The binder covers a patch of β-sheet on Immunity protein 8, a bacterial protein, together with the loops beside it and the edge of a helix. The surface mixes exposed aromatic and aliphatic side chains with several acidic ones.

Target sequence: MNKLDIKGIDFGSENLEIYTPEVSGNFCVWLNLTIGLENIDGGHLFQVGICTTSWLEHQTLAKDFYIPRHMIIVNGFDYKLIKSTIDEIISSAERPTWEQSLQVLCRFFSWEYEDYQS

Starting binder, an 80-residue miniprotein: MKLPKELLEEGEEILKEEAEKIAEKYPDKKPRIMIREYKKSPNEIAFRLMVQFPGEERYKIVAAVDVPIEGGEARIRVRR

All structures and changes in binding described here come from computation, and none has been measured in a laboratory.

The binder's first strand pairs with the target backbone at Gly43 and runs past the target's Asp10, Leu45 and Asp41. One binder loop lies against the target's Trp30 and Trp55, while the later strands meet the target segment from Glu112 to Tyr116. Each step mutates the parent sequence, the best binder found up to that point, and is judged against it.

The first step, E57Y+R58M, gives a predicted binder about as good as the parent. Tyr57 takes over the glutamate's place against the target's Cys28 and Trp55 and adds a hydrogen bond to Trp55. Met58 still lies along the target's Trp30 and Gln47, but lacks the arginine's hydrogen bonds to Gln47 and Ser110. Gain and loss may cancel, or neither may matter much. The parent sequence is kept.

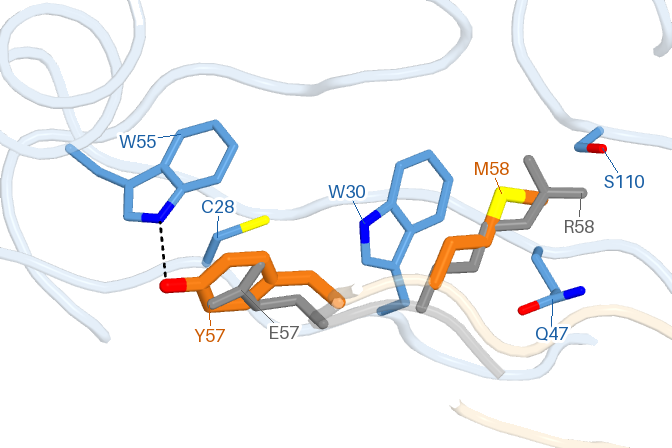
E57Y and R58M near target Cys28, Trp30, Gln47, Trp55 and Ser110, with old side chains gray, new ones orange and target residues blue. Throughout, dashed lines are the polar contacts of just the one model drawn; the discussion ignores those that don't recur across predictions.

Y38V+R79V makes a poorer predicted binder. Valine at 38 still touches the target's Leu45 but cannot replace the tyrosine's hydrogen bond to Glu112. Valine at 79 stays against the target's Tyr116 and gives up a salt bridge with Asp115. Both mutations remove a polar partner from an acidic group, so either could be responsible.

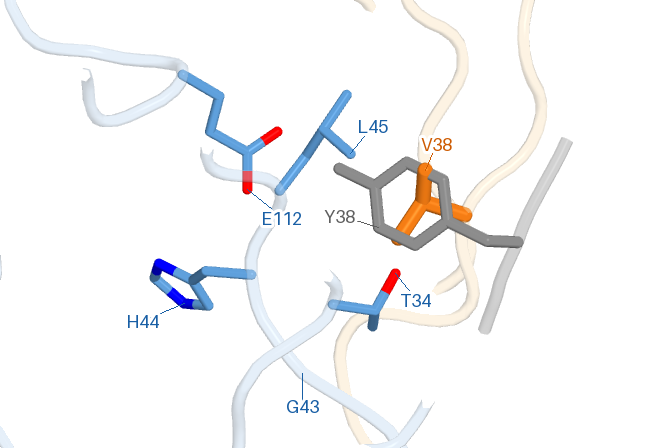
Y38V beside target His44, Leu45 and Glu112.

With R36A+Y59H, the result is a poorer predicted binder. Arg36, on the binder's first strand, forms a salt bridge with the target's Asp10 and rests on Asn32 and Leu45, whereas alanine scarcely reaches this surface. His59 preserves the backbone hydrogen bond to the target's Gln47, which makes position 36 the likelier cause.

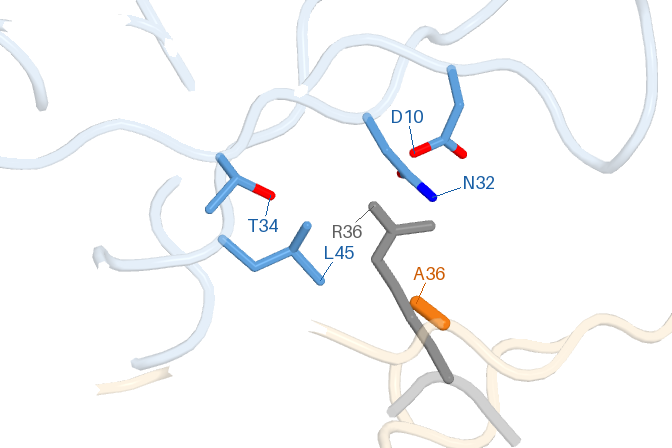
R36A opposite target Asp10, Asn32 and Leu45.

R36V+I61M yields a poorer predicted binder as well. Val36 reaches the target's Leu45 but neither Asp10 nor Asn32. On the third strand, Met61 remains near the target's Glu112 and Tyr116, but loses the isoleucine's contact with Leu45 and its backbone hydrogen bond to Tyr116. The two effects cannot be separated.

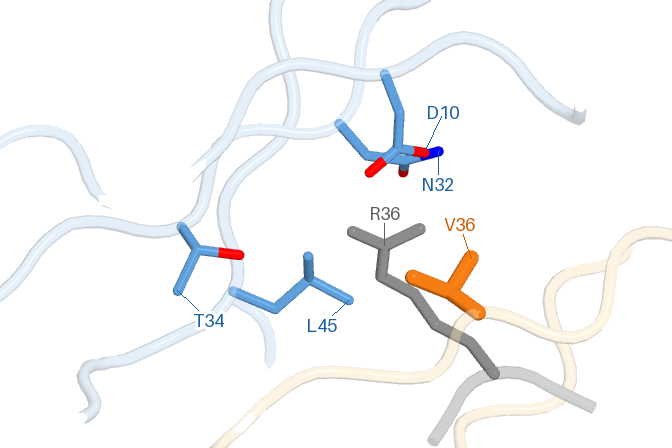
R36V with target Asp10, Asn32 and Leu45.

The next step, S41E+E57L+R77H, produces a poorer predicted binder. Glu41 gains a hydrogen bond to the target's His44, and Leu57 keeps the contacts with Cys28 and Trp55. His77, on the fourth strand, no longer reaches the target's Tyr113 and Ser118, and nearby Arg79 trades its salt bridge with the target's Asp115 for a backbone hydrogen bond. These losses may outweigh the new bond.

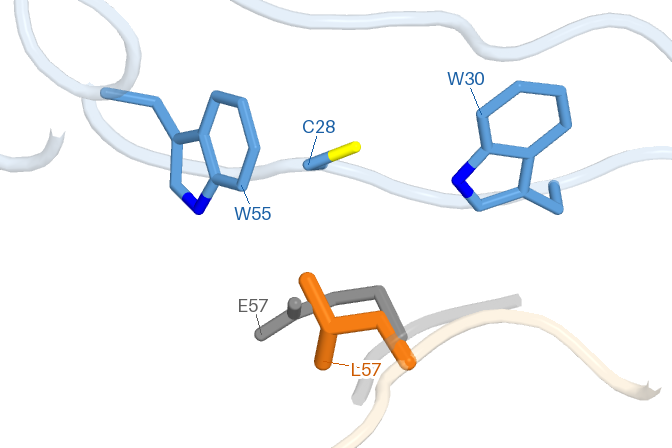
E57L against target Cys28, Trp30 and Trp55.

K40Y+P42Y is a far poorer predicted binder. Tyr40 reproduces the lysine's contacts with the target's Gly43, His44 and Tyr113. Pro42, in the loop after the first strand, fits against the target's Ile40 and Asp41, while tyrosine there only grazes Asp41. The binder's Arg48 and Asp66 also lose their hydrogen bonds to Tyr113. Removing the rigid proline may loosen the turn, although crowding by Tyr40 could contribute.

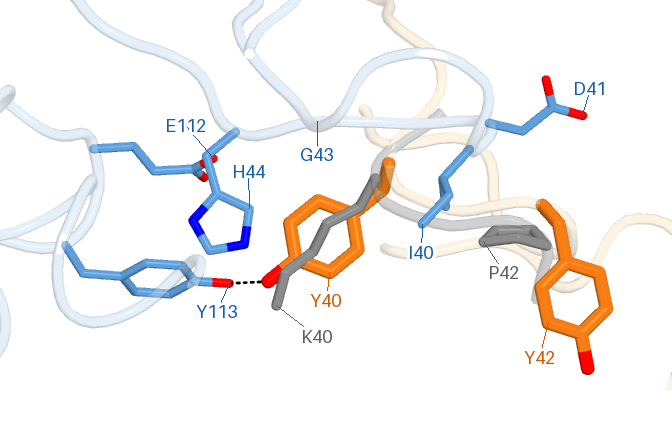
K40Y and P42Y near target Ile40, Asp41, Gly43, His44 and Tyr113.

Combining R36E+R80L gives a much poorer predicted binder. Glu36 puts a negative charge close to the target's Asp10, where the parent has a salt bridge. Leu80, at the binder's C-terminus, loses the arginine's contact with the target's Gln117. Repulsion between the carboxylates is the more plausible explanation for so large a drop.

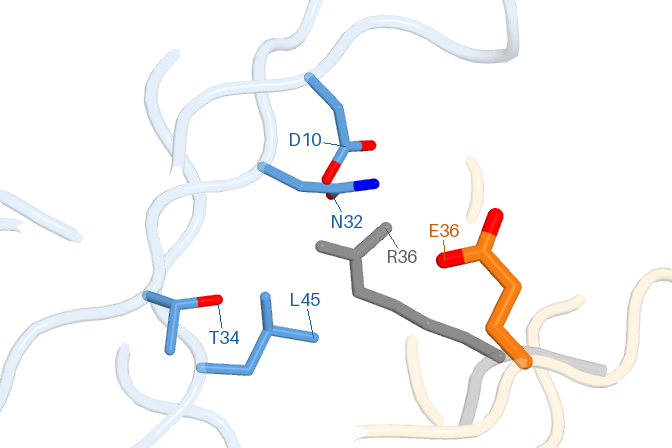
R36E facing target Asp10, with Asn32, Thr34 and Leu45 nearby.

R36Y+K40Q+R79Y makes a better predicted binder. Tyr36 replaces the salt bridge to the target's Asp10 with a hydrogen bond, and its ring lies against Asp10, Asn32 and Leu45. Gln40 keeps the lysine's bonds to the target's Gly43 and Tyr113, leaves His44 and adds a hydrogen bond to Glu112. Tyr79 gives up the Asp115 salt bridge, but lies on the target's Asp115 and Tyr116 and bonds to the Glu112 backbone.

No single mutation can be credited, but the set suggests that neutral hydrogen-bond donors can serve this acidic surface in place of positive charges. This variant becomes the parent sequence.

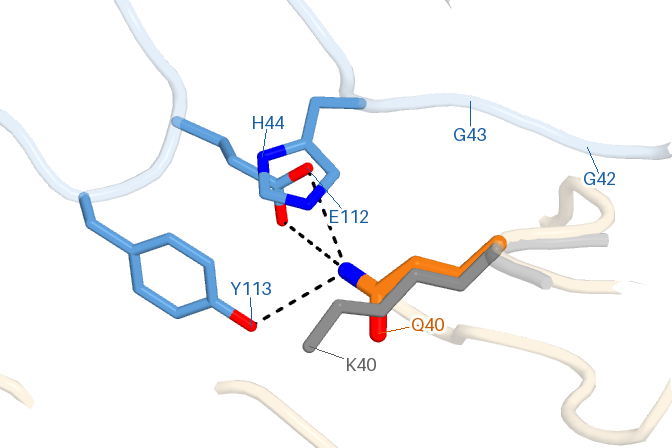
K40Q among target Gly43, His44, Glu112 and Tyr113.

Against the new parent, Y36F+S41E is a poorer predicted binder. Phe36 keeps the ring contacts with the target's Asp10, Asn32 and Leu45, but has no hydroxyl to bond to Asp10. Glu41, like the serine, makes little contact, though it brings an acid toward the target's Asp41. The binder's Gln40 also loses its bond to Glu112. The result fits a need for a donor at 36, without isolating it.

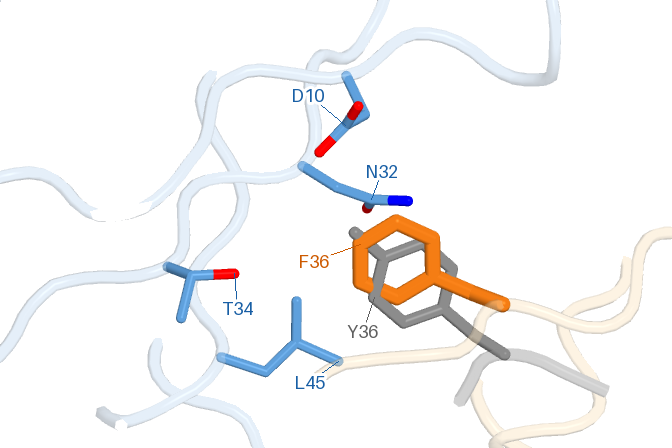
Y36F over target Asp10, Asn32 and Leu45.

A poorer predicted binder comes from S41T+R77V+Y79K. Thr41 changes little at the interface. In this parent, Arg77 hydrogen-bonds to the target's Tyr113 and lies against both Tyr113 and Tyr116, whereas valine just brushes Tyr116. Lys79 retains only the Tyr116 contact, losing Asp115 and the bond to the Glu112 backbone. Thinner coverage of this target segment probably explains the decline.

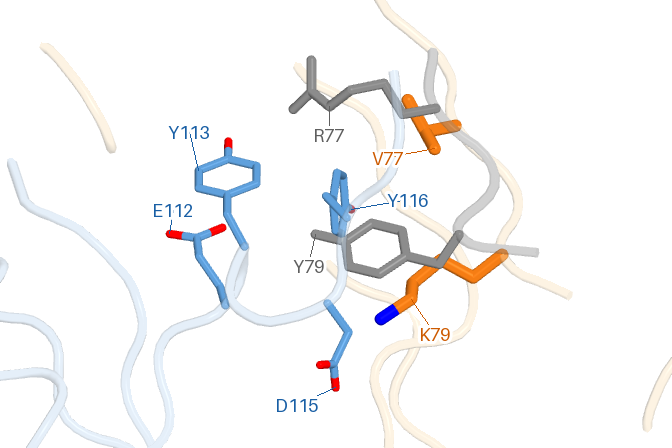
R77V and Y79K beside target Glu112, Tyr113, Asp115 and Tyr116.

E57P+K60H gives a better predicted binder. Pro57 keeps the glutamate's contacts with the target's Cys28 and Trp55 and also reaches Trp30. Proline rings sit well against tryptophan faces and can stiffen a loop. Position 60 has no lasting contact with the target as either lysine or histidine, so the proline is the likelier source, though an indirect effect of His60 remains possible. Both mutations pass into the parent sequence.

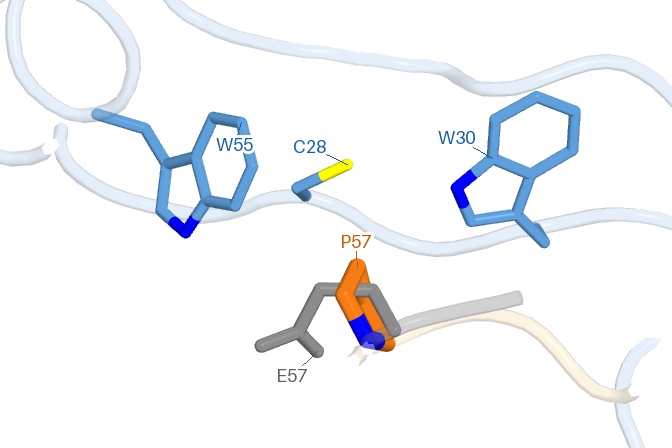
E57P with target Cys28, Trp30 and Trp55.

K39M+R58Y+R77Y is a far poorer predicted binder. In the parent, Lys39 forms a salt bridge with the target's Asp41, Arg58 bonds to Gln47 and Ser110, and Arg77 bonds to Tyr113. The variant cannot be placed reliably on the target, so its own contacts are unknown. Stripping positive charge from widely separated sites on an acidic interface may simply be too costly.

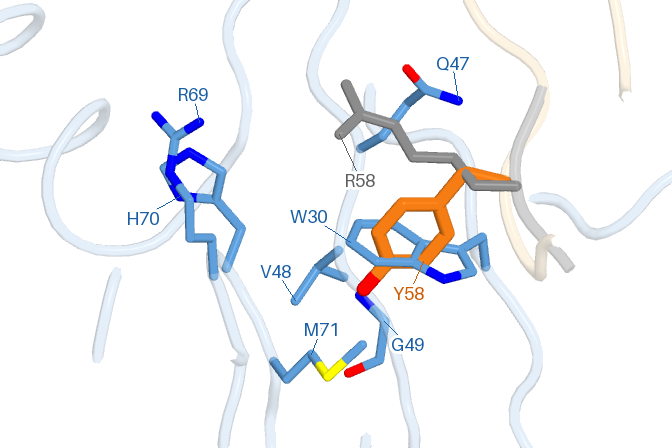
R58Y, with the variant overlaid on the parent's pose, near target Trp30, Gln47, Arg69 and His70.

Q40N+Y79W leaves the predicted binding essentially unchanged. The shorter Asn40 keeps the backbone pairing with the target's Gly43 but loses the bonds to Glu112 and Tyr113. Trp79 covers the target's Tyr113, Asp115 and Tyr116 without the tyrosine's bond to the Glu112 backbone. These hydrogen bonds appear dispensable, perhaps because a large ring still covers the site. The parent sequence stays.

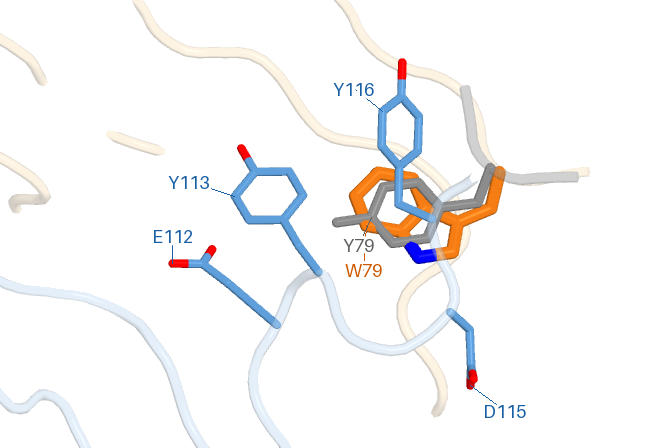
Y79W against target Tyr113, Asp115 and Tyr116, with Glu112 alongside.

R58H+R77E+V78F produces a much poorer predicted binder. His58 touches only the target's Trp30, losing Gln47 and Ser110. Glu77 bonds to the target's Tyr116 but abandons Tyr113 and brings negative charge toward an acidic segment. Phe78 loses even the valine's slight contact with Tyr116, and the binder's Tyr79 comes away from Glu112 and Tyr113. Since the variant with Met58 tolerates losing the same hydrogen bonds at 58, the disruption around 77 may matter more.

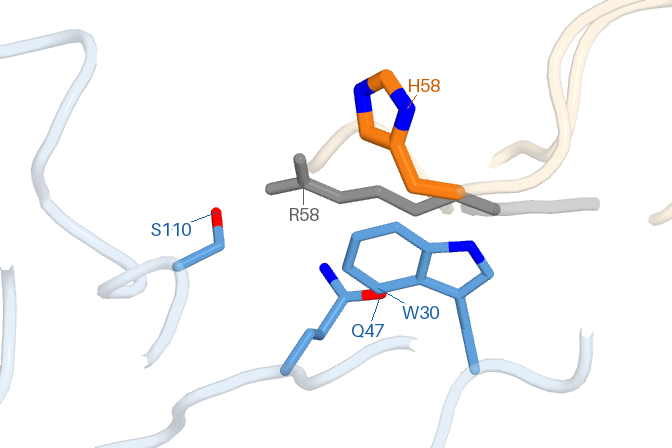
R58H near target Trp30, Gln47 and Ser110.

With S41A+Y79R, the variant is a poorer predicted binder. Ala41 is as peripheral as the serine. Arg79 restores the salt bridge with the target's Asp115 and still touches Tyr116, but loses the tyrosine's contacts with Glu112 and Tyr113. Taken with the valine, lysine and tryptophan variants, this suggests that an aromatic ring is worth more here than a charge.

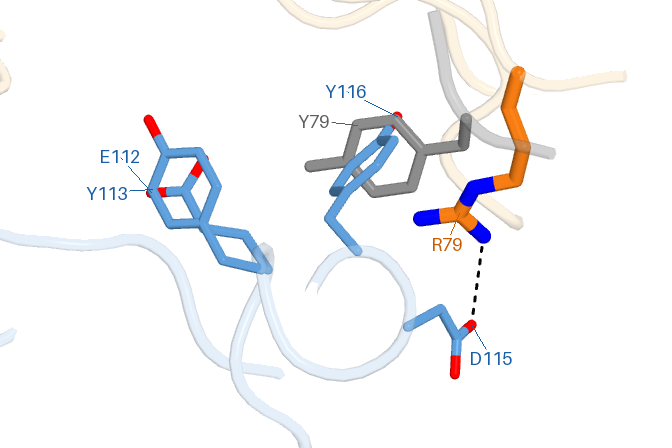
Y79R with target Glu112, Tyr113, Asp115 and Tyr116.

Y38I+R77V gives a poorer predicted binder. Ile38 keeps the target's His44 and Leu45 and adds Thr34, but cannot hydrogen-bond to Glu112. Val77 touches the target's Tyr116 but not Tyr113, and neighbouring Tyr79 loses contact with Glu112, Tyr113 and Asp115. Arg77 may therefore help to position the binder's Tyr79 as well as making contacts of its own.

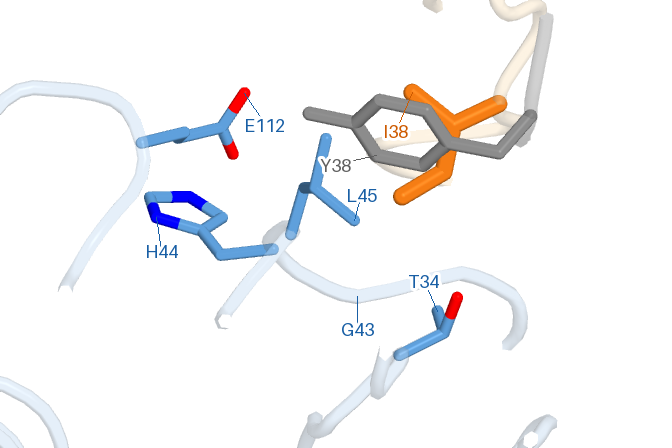
Y38I beside target Thr34, His44, Leu45 and Glu112.

The best design overall carries R36Y+K40Q+E57P+K60H+R79Y. It is a better predicted binder than the starting sequence, and its interface is modelled with confidence.

Final binder: MKLPKELLEEGEEILKEEAEKIAEKYPDKKPRIMIYEYKQSPNEIAFRLMVQFPGEPRYHIVAAVDVPIEGGEARIRVYR

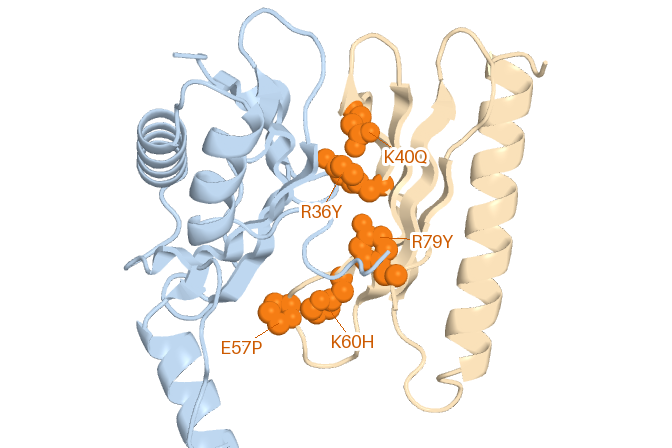
The whole final complex, with the target pale blue, the binder pale orange and the side chains that differ from the start as orange spheres.

The predictions favor a binder that pairs its first strand with the target's Gly43 and meets the surrounding acids with hydrogen-bond donors, though every inference rests on combined mutations. On that strand, they favor tyrosine at 36 for the target's Asp10 and Leu45, tyrosine at 38 for Glu112, lysine at 39 for Asp41, and glutamine or asparagine at 40. Prolines suit binder position 42, against the target's Ile40, and position 57, against Trp30 and Trp55, with a long side chain such as arginine at 58. The target's Glu112 to Tyr116 segment is best served by the binder's Arg77 and an aromatic residue at 79, alongside the unchanged Arg48 and Asp66, which bond to Tyr113.

The predictions disfavor acidic residues at binder positions 36 and 77, side chains that cannot donate a hydrogen bond at 36 and 38, and a bulky replacement for Pro42. Every variant that replaces Arg77 or Ser41 is also a poorer predicted binder, although the contacts do little to explain a role for the serine.